Sequence changes in a minibinder against TrbB

The target is the conjugal transfer protein TrbB from Enterobacterales.

Target sequence: MLPVHLASASTLDEIRALESARRQPSQSQPELSQGRSAESVRAYSLPDGRQINVADYRIVLFMQASCHYCQQFDPQLIQLSTQTGFKVFPYTLDGQGDASFPDAIPAPRAVLDQFFGPGSNGVTPTTFLVNVNTLQSWPLAQGLTDMNSLLQRISQALMIK

Starting binder sequence: PSFRRRYLRRMRRLYREFRRLARRNRRAARRVARRLWRLFESYFREQGRDPSEERRAFRRVLKSKDPNRQFDVFLLLMLAILRRAA

Computed backbone of the complex, before any changes:
């Protein structure tokens, strides 16, 4: 029998077997996490080795339907959201959603003032990361930004704590 | 000062309760959401501010029957209030 084998270096063989099963993570195939099951946790791995639950965070987007850069940025942000599990909450500054976020909510004055400063009309596209439990926020990007850069900024925000 | 601190403490408590209930008991979550909104509205009025835009947004999300939208609105209102407190 064998692997079992075990034999000789039995403890090391057990550790190796456990590590082999663990190091071949279930992510080898991207079967979507089974929809958003209530008990399911979607882990995101930081470069420092920590794992976080993406459900504790929200990407807040400020967009406009008439914004040329948003037309490029918004579909890519949806792809990033699908790939990572970070949910996006879109605000519109011109009152209209776009194809990517048809249900964007008009941003109330208190929200605009908080994120852009008092009296500002905002800039689009702009993104922030928010921890829904601690209520911390981090700016991610202002203007058109590629998704790899956005992921790096998310990771850096979460490693700073 | 102590008035603001009391409101913030109550808001954080209700916000955590809303977050806990939103996935488990939608009817109870909506009741907490209405209480939390009344607290935000009272806070704005005591600051001498007109909460009309925030009220309109809140009423729209209550009518949508989607607790996730209610949650996101409260999340951002909490952030707006906490940033001013800092």
């Amino acid at each position: 029998m064998l692997p079992v084998h075990l034999a000789s270096a039995s403890t090391l063989d057990e550790i190796r077997a456990l590590e082999s099963a663990r190091r071949q993570p279930s992510q080898s195939q991207p079967e979507l996490s089974q929809g958003r099951s209530a008990e399911s946790v979607r882990a995101y791995s930081l470069p420092d080795g920590r794992q976080i639950n993406v459900a504790d965070y929200r990407i807040v987007l400020f967009m406009q339907a008439s914004c040329h850069y948003c037309q490029q940025f918004d579909p890519q942000l949806i792809q990033l959201s699908t790939q990572t599990g970070f949910k996006v909450f879109p605000y519109t500054l011109d009152g209209q959603g776009d194809a990517s976020f048809p249900d964007a909510i008009p941003a109330p004055r208190a929200v605009l003032d908080q994120f852009f400063g008092p009296g500002s009309n905002g800039v689009t596209p702009t993104t922030f990361l928010v921890n829904v439990n601690t209520l911390q926020s981090w700016p991610l990007a202002q203007g058109l930004t590629d998704m790899n850069s956005l992921l790096q900024r998310i990771s850096q925000a979460l490693m700073i704590k | 000062p102590s008035f603001r601190r009391r409101y913030l403490r109550r808001m954080r408590r209700l916000y955590r309760e809303f977050r806990r209930l939103a996935r488990r008991n939608r009817r109870a979550a909506r009741r907490v959401a209405r209480r939390l909104w009344r607290l935000f509205e009272s806070y704005f009025r005591e600051q001498g501010r007109d909460p009309s835009e925030e009220r309109r947004a809140f009423r729209r999300v209550l009518k949508s029957k989607d607790p996730n939208r209610q949650f996101d609105v409260f999340l951002l209102l909490m952030l707006a209030i906490l940033r001013r407190a800092a």

All structures and binding outcomes described here are computed predictions, not laboratory measurements.

Each mutant is built on the best binder so far, called the template, which is initially the starting design. The first, p.Arg49Lys/p.Ala57His, changes a loop arginine that grazes target Ala110 and a helix 3 alanine that grazes target Pro108. It comes out behind in the prediction. Lys49 makes no lasting contact, while His57 lies against target Pro106 and Pro108. The binder shifts, and its Glu54 leaves Pro108. Histidine may be too bulky here, although the two changes cannot be separated.

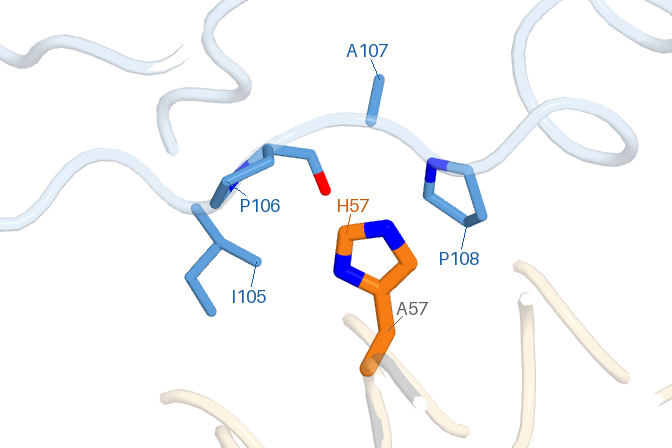
Binder change p.Ala57His beside target Pro106 and Pro108, with the old side chain gray, the new one orange and target residues blue. These views use one predicted model apiece and draw its polar contacts as dashes; the text goes by what most predictions agree on, which may be fewer bonds.

In p.Arg19Asn, the replaced helix 1 arginine rests on target Val132 and hydrogen-bonds to target Asn133. The prediction puts this mutant behind the template. Asn19 only brushes Asn133, suggesting that the shorter side chain lacks the reach to maintain either interaction.

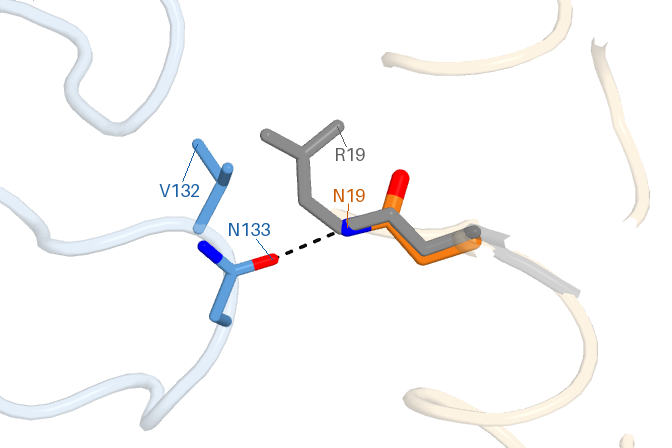
Binder change p.Arg19Asn with target Val132 and Asn133.

The mutant p.Arg19Trp/p.Arg69Tyr replaces the same arginine along with one on helix 4, which touches target Asp103 and Ile105 and hydrogen-bonds to the Asp103 backbone. It comes out far behind. The binder cannot be placed reliably on the target, so there are no new contacts to interpret and neither aromatic residue can be blamed alone.

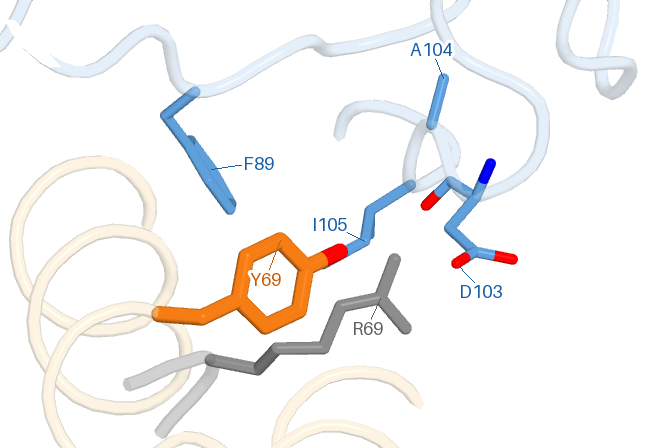
Binder change p.Arg69Tyr, overlaid on the template's pose, with target Phe89, Asp103 and Ile105.

The single change p.Arg69Met again replaces the arginine that meets target Asp103 and Ile105. This mutant comes out far ahead in the prediction and becomes the template. Met69 nestles against target Phe89, Pro90 and Ile105, a nonpolar patch that probably suits a flexible hydrophobic chain better than a charged one. As the binder resettles, its Phe44 reaches target Ala110, while its Tyr15 and Arg19 lose their hydrogen bonds to target Val132 and Asn133. Those bonds appear dispensable in the new arrangement.

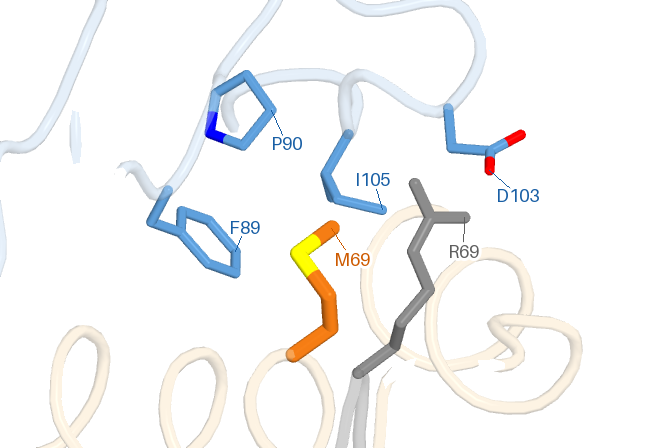
Binder change p.Arg69Met among target Phe89, Pro90, Asp103 and Ile105.

Two charges are reversed in p.Arg10Glu/p.Glu53Lys. Binder Arg10 on helix 1 has no regular target partner, whereas Glu53 on helix 3 touches target Pro108 and hydrogen-bonds to the backbone of target Arg109. The mutant falls far behind. Glu10 meets target Leu18, and Lys53 retains Pro108 but loses the hydrogen bond, plausibly because the lysine side chain cannot accept one. Binder Arg6 also ends up near target Arg16, so repulsion may contribute.

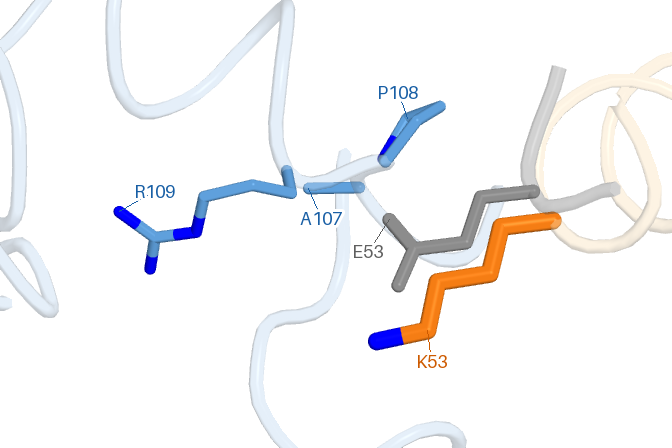
Binder change p.Glu53Lys alongside target Ala107, Pro108 and Arg109.

Next, p.Arg35Lys/p.Ala57Glu alters a helix 2 arginine without stable target contact and the alanine now resting on target Pro108. In the prediction, the pair comes out far behind the template. Lys35 stays unengaged and Glu57 still meets Pro108, but binder Glu54 loses both that proline and its hydrogen bond to the target Ala110 backbone. Binder Phe44 also leaves Ala110. A larger, charged residue at position 57 may dislodge its neighbors, though this change is not tested alone.

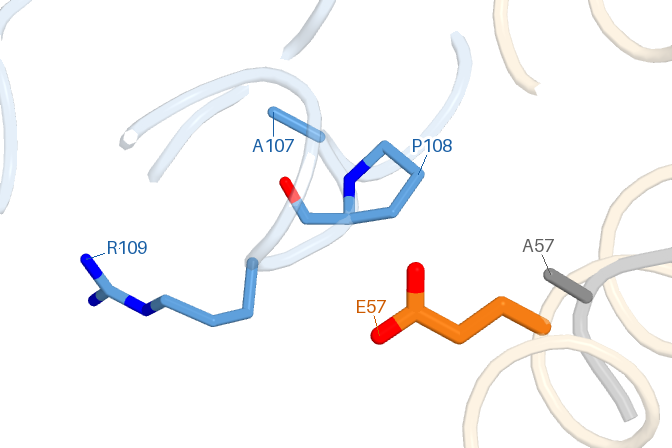
Binder change p.Ala57Glu near target Ala107, Pro108 and Arg109.

On helix 1, p.Arg12His/p.Arg13Trp replaces Arg12, which hydrogen-bonds to the backbone of target Asn133, and Arg13, which has no consistent contact. This mutant comes out behind. His12 lies on target Leu135, and Trp13 skims target Arg22. Binder Tyr15 and Arg19 recover their hydrogen bonds, but binder Phe44 and Glu54 release target Ala110. The exchange suggests that holding Ala110 matters more than those helix 1 bonds.

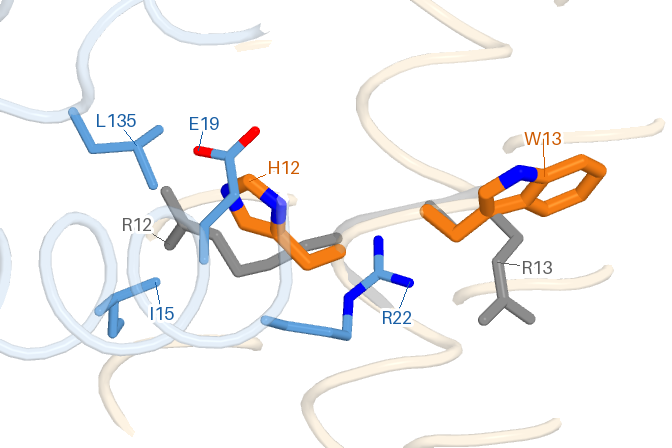
Binder changes p.Arg12His/p.Arg13Trp with target Ile15, Glu19, Arg22 and Leu135.

The mutant p.Arg24Tyr/p.Leu39Tyr changes residues on helices 1 and 2 that have no sustained contact with the target. The prediction places it far behind. Neither tyrosine engages the target, yet binder Phe44 and Glu54 stop packing against target Ala110, as does binder Asp72 against target Arg58. Direct contacts at the changed positions do not explain the result, but the rings may disturb how the binder's own helices fit together.

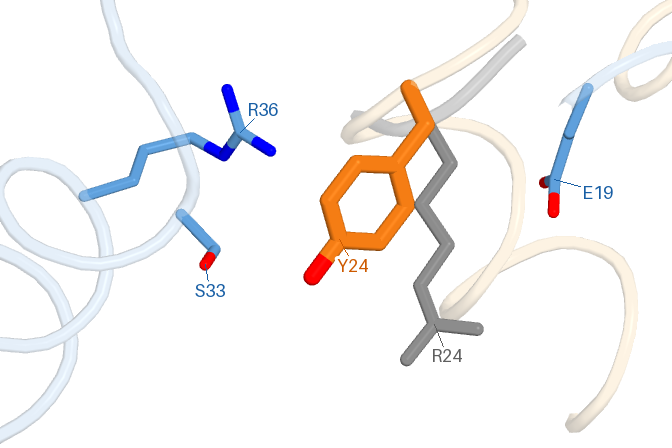
Binder change p.Arg24Tyr shown with target Glu19, Ser33 and Arg36.

With p.Ala57Ser, a hydroxyl is added to the alanine that sits on target Pro108. The mutant comes out about level, and the template is retained. Ser57 keeps the proline contact and hydrogen-bonds to the backbone of target Pro106. Serine seems small enough to fit, but its new bond may only repay the cost of removing water from the hydroxyl.

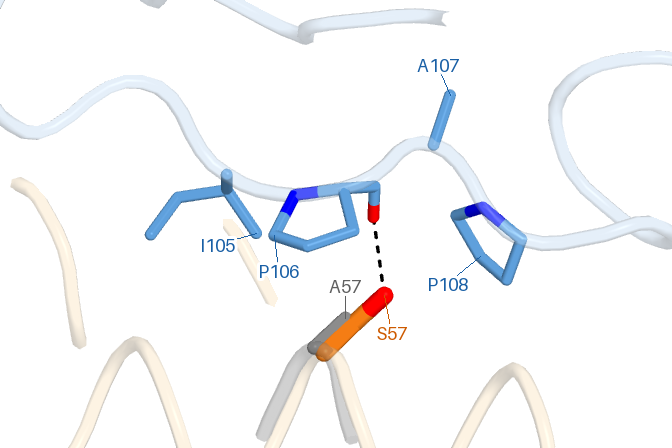
Binder change p.Ala57Ser beside target residues Ile105 to Pro108.

On helix 4, p.Val73Phe/p.Ala80Val enlarges a valine in marginal contact with target Phe89 and an alanine lying against target Ala110 and Gln114. It comes out ahead in the prediction, and both changes enter the template. Phe73 now packs against Phe89, while Val80 adds target Val111 to the alanine's partners. Binder Arg83 trades its Gln114 contact for a hydrogen bond to the target Thr134 backbone. Fuller nonpolar packing is the likely benefit, although the share of each change is unknown.

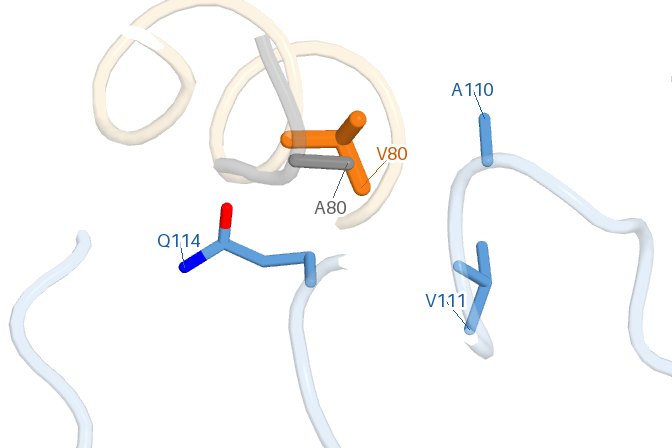
Binder change p.Ala80Val with target Ala110, Val111 and Gln114.

The change p.Asn68Asp puts a negative charge at a helix 4 position with no persistent target partner. The prediction is essentially unchanged, so the template stays. Asp68 makes only glancing contact with target Arg36, probably too little for the opposite charges to matter.

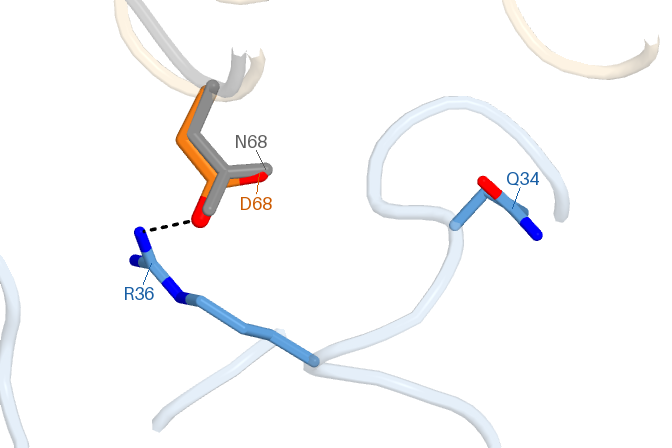
Binder change p.Asn68Asp with target Gln34 and Arg36.

In p.Leu76Thr, the original helix 4 leucine sits among target Val60, Phe89, Tyr91 and Val130. This mutant comes out roughly even with the template and is not kept. Thr76 touches target Val60, Tyr91 and Phe115 and hydrogen-bonds to Tyr91. Elsewhere, binder Asn68 gains a hydrogen bond to target Arg58, while binder Arg60 loses target Gly95 and Ile105. New polar interactions may offset the lost contacts.

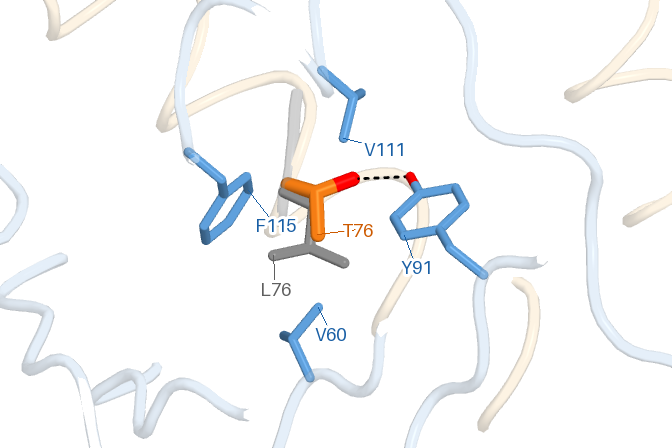
Binder change p.Leu76Thr among target Val60, Tyr91, Val111 and Phe115.

The change p.Ala57Ser recurs on the template carrying Phe73 and Val80, where the alanine still touches target Pro108. It comes out neither ahead nor behind and is set aside. Ser57 again bonds to the target Pro106 backbone, but it no longer packs against Pro108, nor does binder Glu54 against target Ala110. Gain and loss appear to cancel.

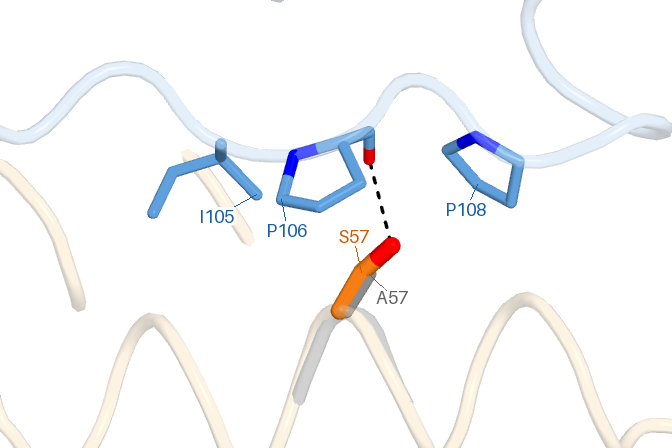
Binder change p.Ala57Ser near target Ile105, Pro106 and Pro108.

The mutant p.Arg23Asp/p.Leu76Thr replaces a helix 1 arginine lacking stable target contact, together with the leucine that meets target Val60, Phe89, Tyr91 and Val130. It runs about level in the prediction, and neither change is carried forward. Asp23 finds no partner, and Thr76 repeats its earlier contacts, including the bond to target Tyr91. Since threonine alone is also neutral, the charge at binder position 23 seems to matter little.

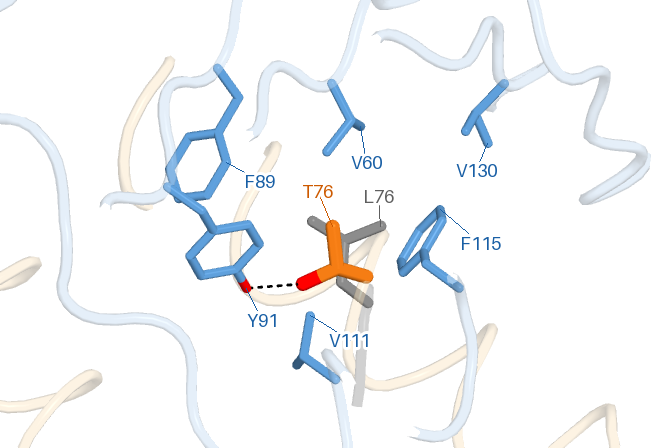
Binder change p.Leu76Thr with target Val60, Phe89, Tyr91, Phe115 and Val130.

In p.Leu76Ile, the same leucine in that hydrophobic cluster gives way to its isomer. The prediction shows no clear difference, and leucine remains. Ile76 keeps target Val60, Phe89 and Tyr91 and exchanges Val130 for Phe115, suggesting that this surface accepts more than one side-chain shape.

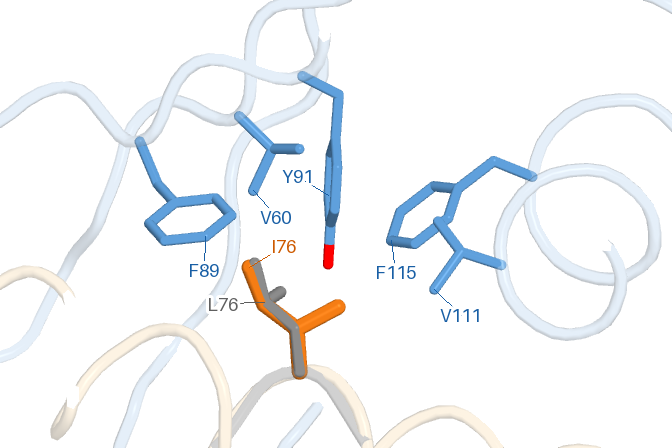
Binder change p.Leu76Ile among target Val60, Phe89, Tyr91 and Phe115.

On helix 3, p.Val61Met lengthens a side chain that rests on target Ile105. The mutant comes out on a par with the template and is not adopted. Met61 only grazes Ile105, but binder Phe73 now reaches that residue, which may compensate.

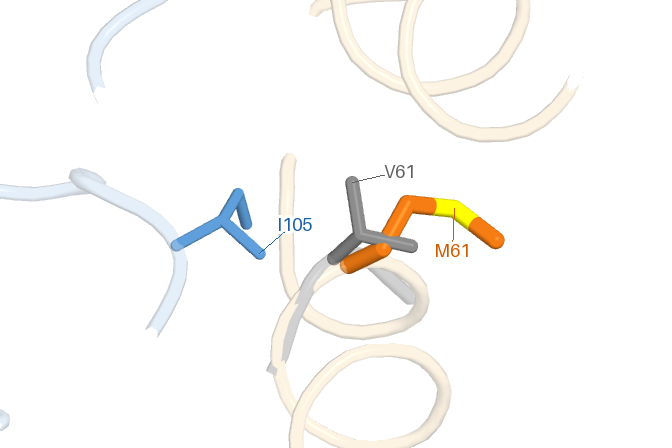
Binder change p.Val61Met beside target Ile105.

The change p.Arg60Val removes a helix 3 arginine that hydrogen-bonds to the backbone of target Gly95 and lies along target Ile105 and Pro106. It comes out about level in the prediction, leaving the template as it is. The new valine keeps only Pro106, so the arginine's other interactions apparently add little.

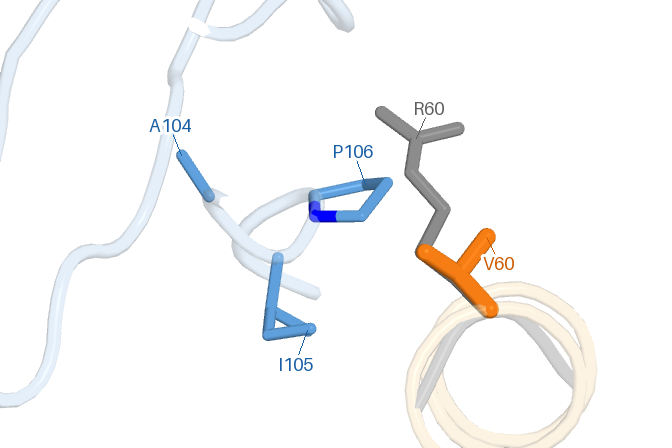
Binder change p.Arg60Val with target Ala104, Ile105 and Pro106.

The best design overall is p.Arg69Met/p.Val73Phe/p.Ala80Val. It comes out far ahead of the starting binder in the prediction, and its interface is modelled with confidence.

Final binder sequence: PSFRRRYLRRMRRLYREFRRLARRNRRAARRVARRLWRLFESYFREQGRDPSEERRAFRRVLKSKDPNMQFDFFLLLMLVILRRAA

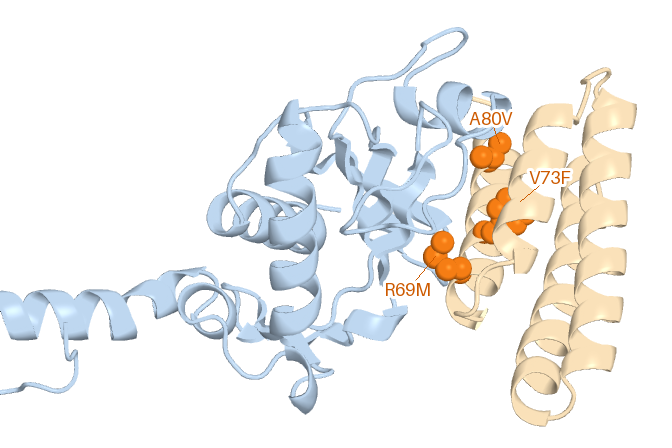
The whole final complex, with the target pale blue, the binder pale orange and the side chains changed by p.Arg69Met/p.Val73Phe/p.Ala80Val as orange spheres.

The predictions favor a binder whose helix 4 covers the target's nonpolar surface. The clearest preference is for a flexible hydrophobic residue, methionine, at binder position 69, against target Phe89, Pro90 and Ile105. An aromatic residue at 73 and a small branched one at 80 are favored as a pair, while position 76 accepts leucine, isoleucine or threonine. Binder Leu75, Leu79 and Leu82 extend the nonpolar face, and binder Asp72 forms a salt bridge with target Arg58, although none of these four is varied.

On binder helix 3, the predictions favor a small residue at 57 and the retention of Glu53 and Glu54, which hydrogen-bond to the backbone of target Arg109 and Ala110, respectively. Binder positions 60 and 61 each tolerate the one substitution tried. The changes to avoid, on the evidence of paired mutants, are larger residues at 57, lysine at 53, and the aromatic pairs at 19 and 69 or at 24 and 39. Shortening binder Arg19 to asparagine is also disfavored in the starting design, where it reaches the target. Added hydrogen bonds at 57 and 76 bring no predicted gain, whereas both predicted improvements accompany added nonpolar contact around target Phe89.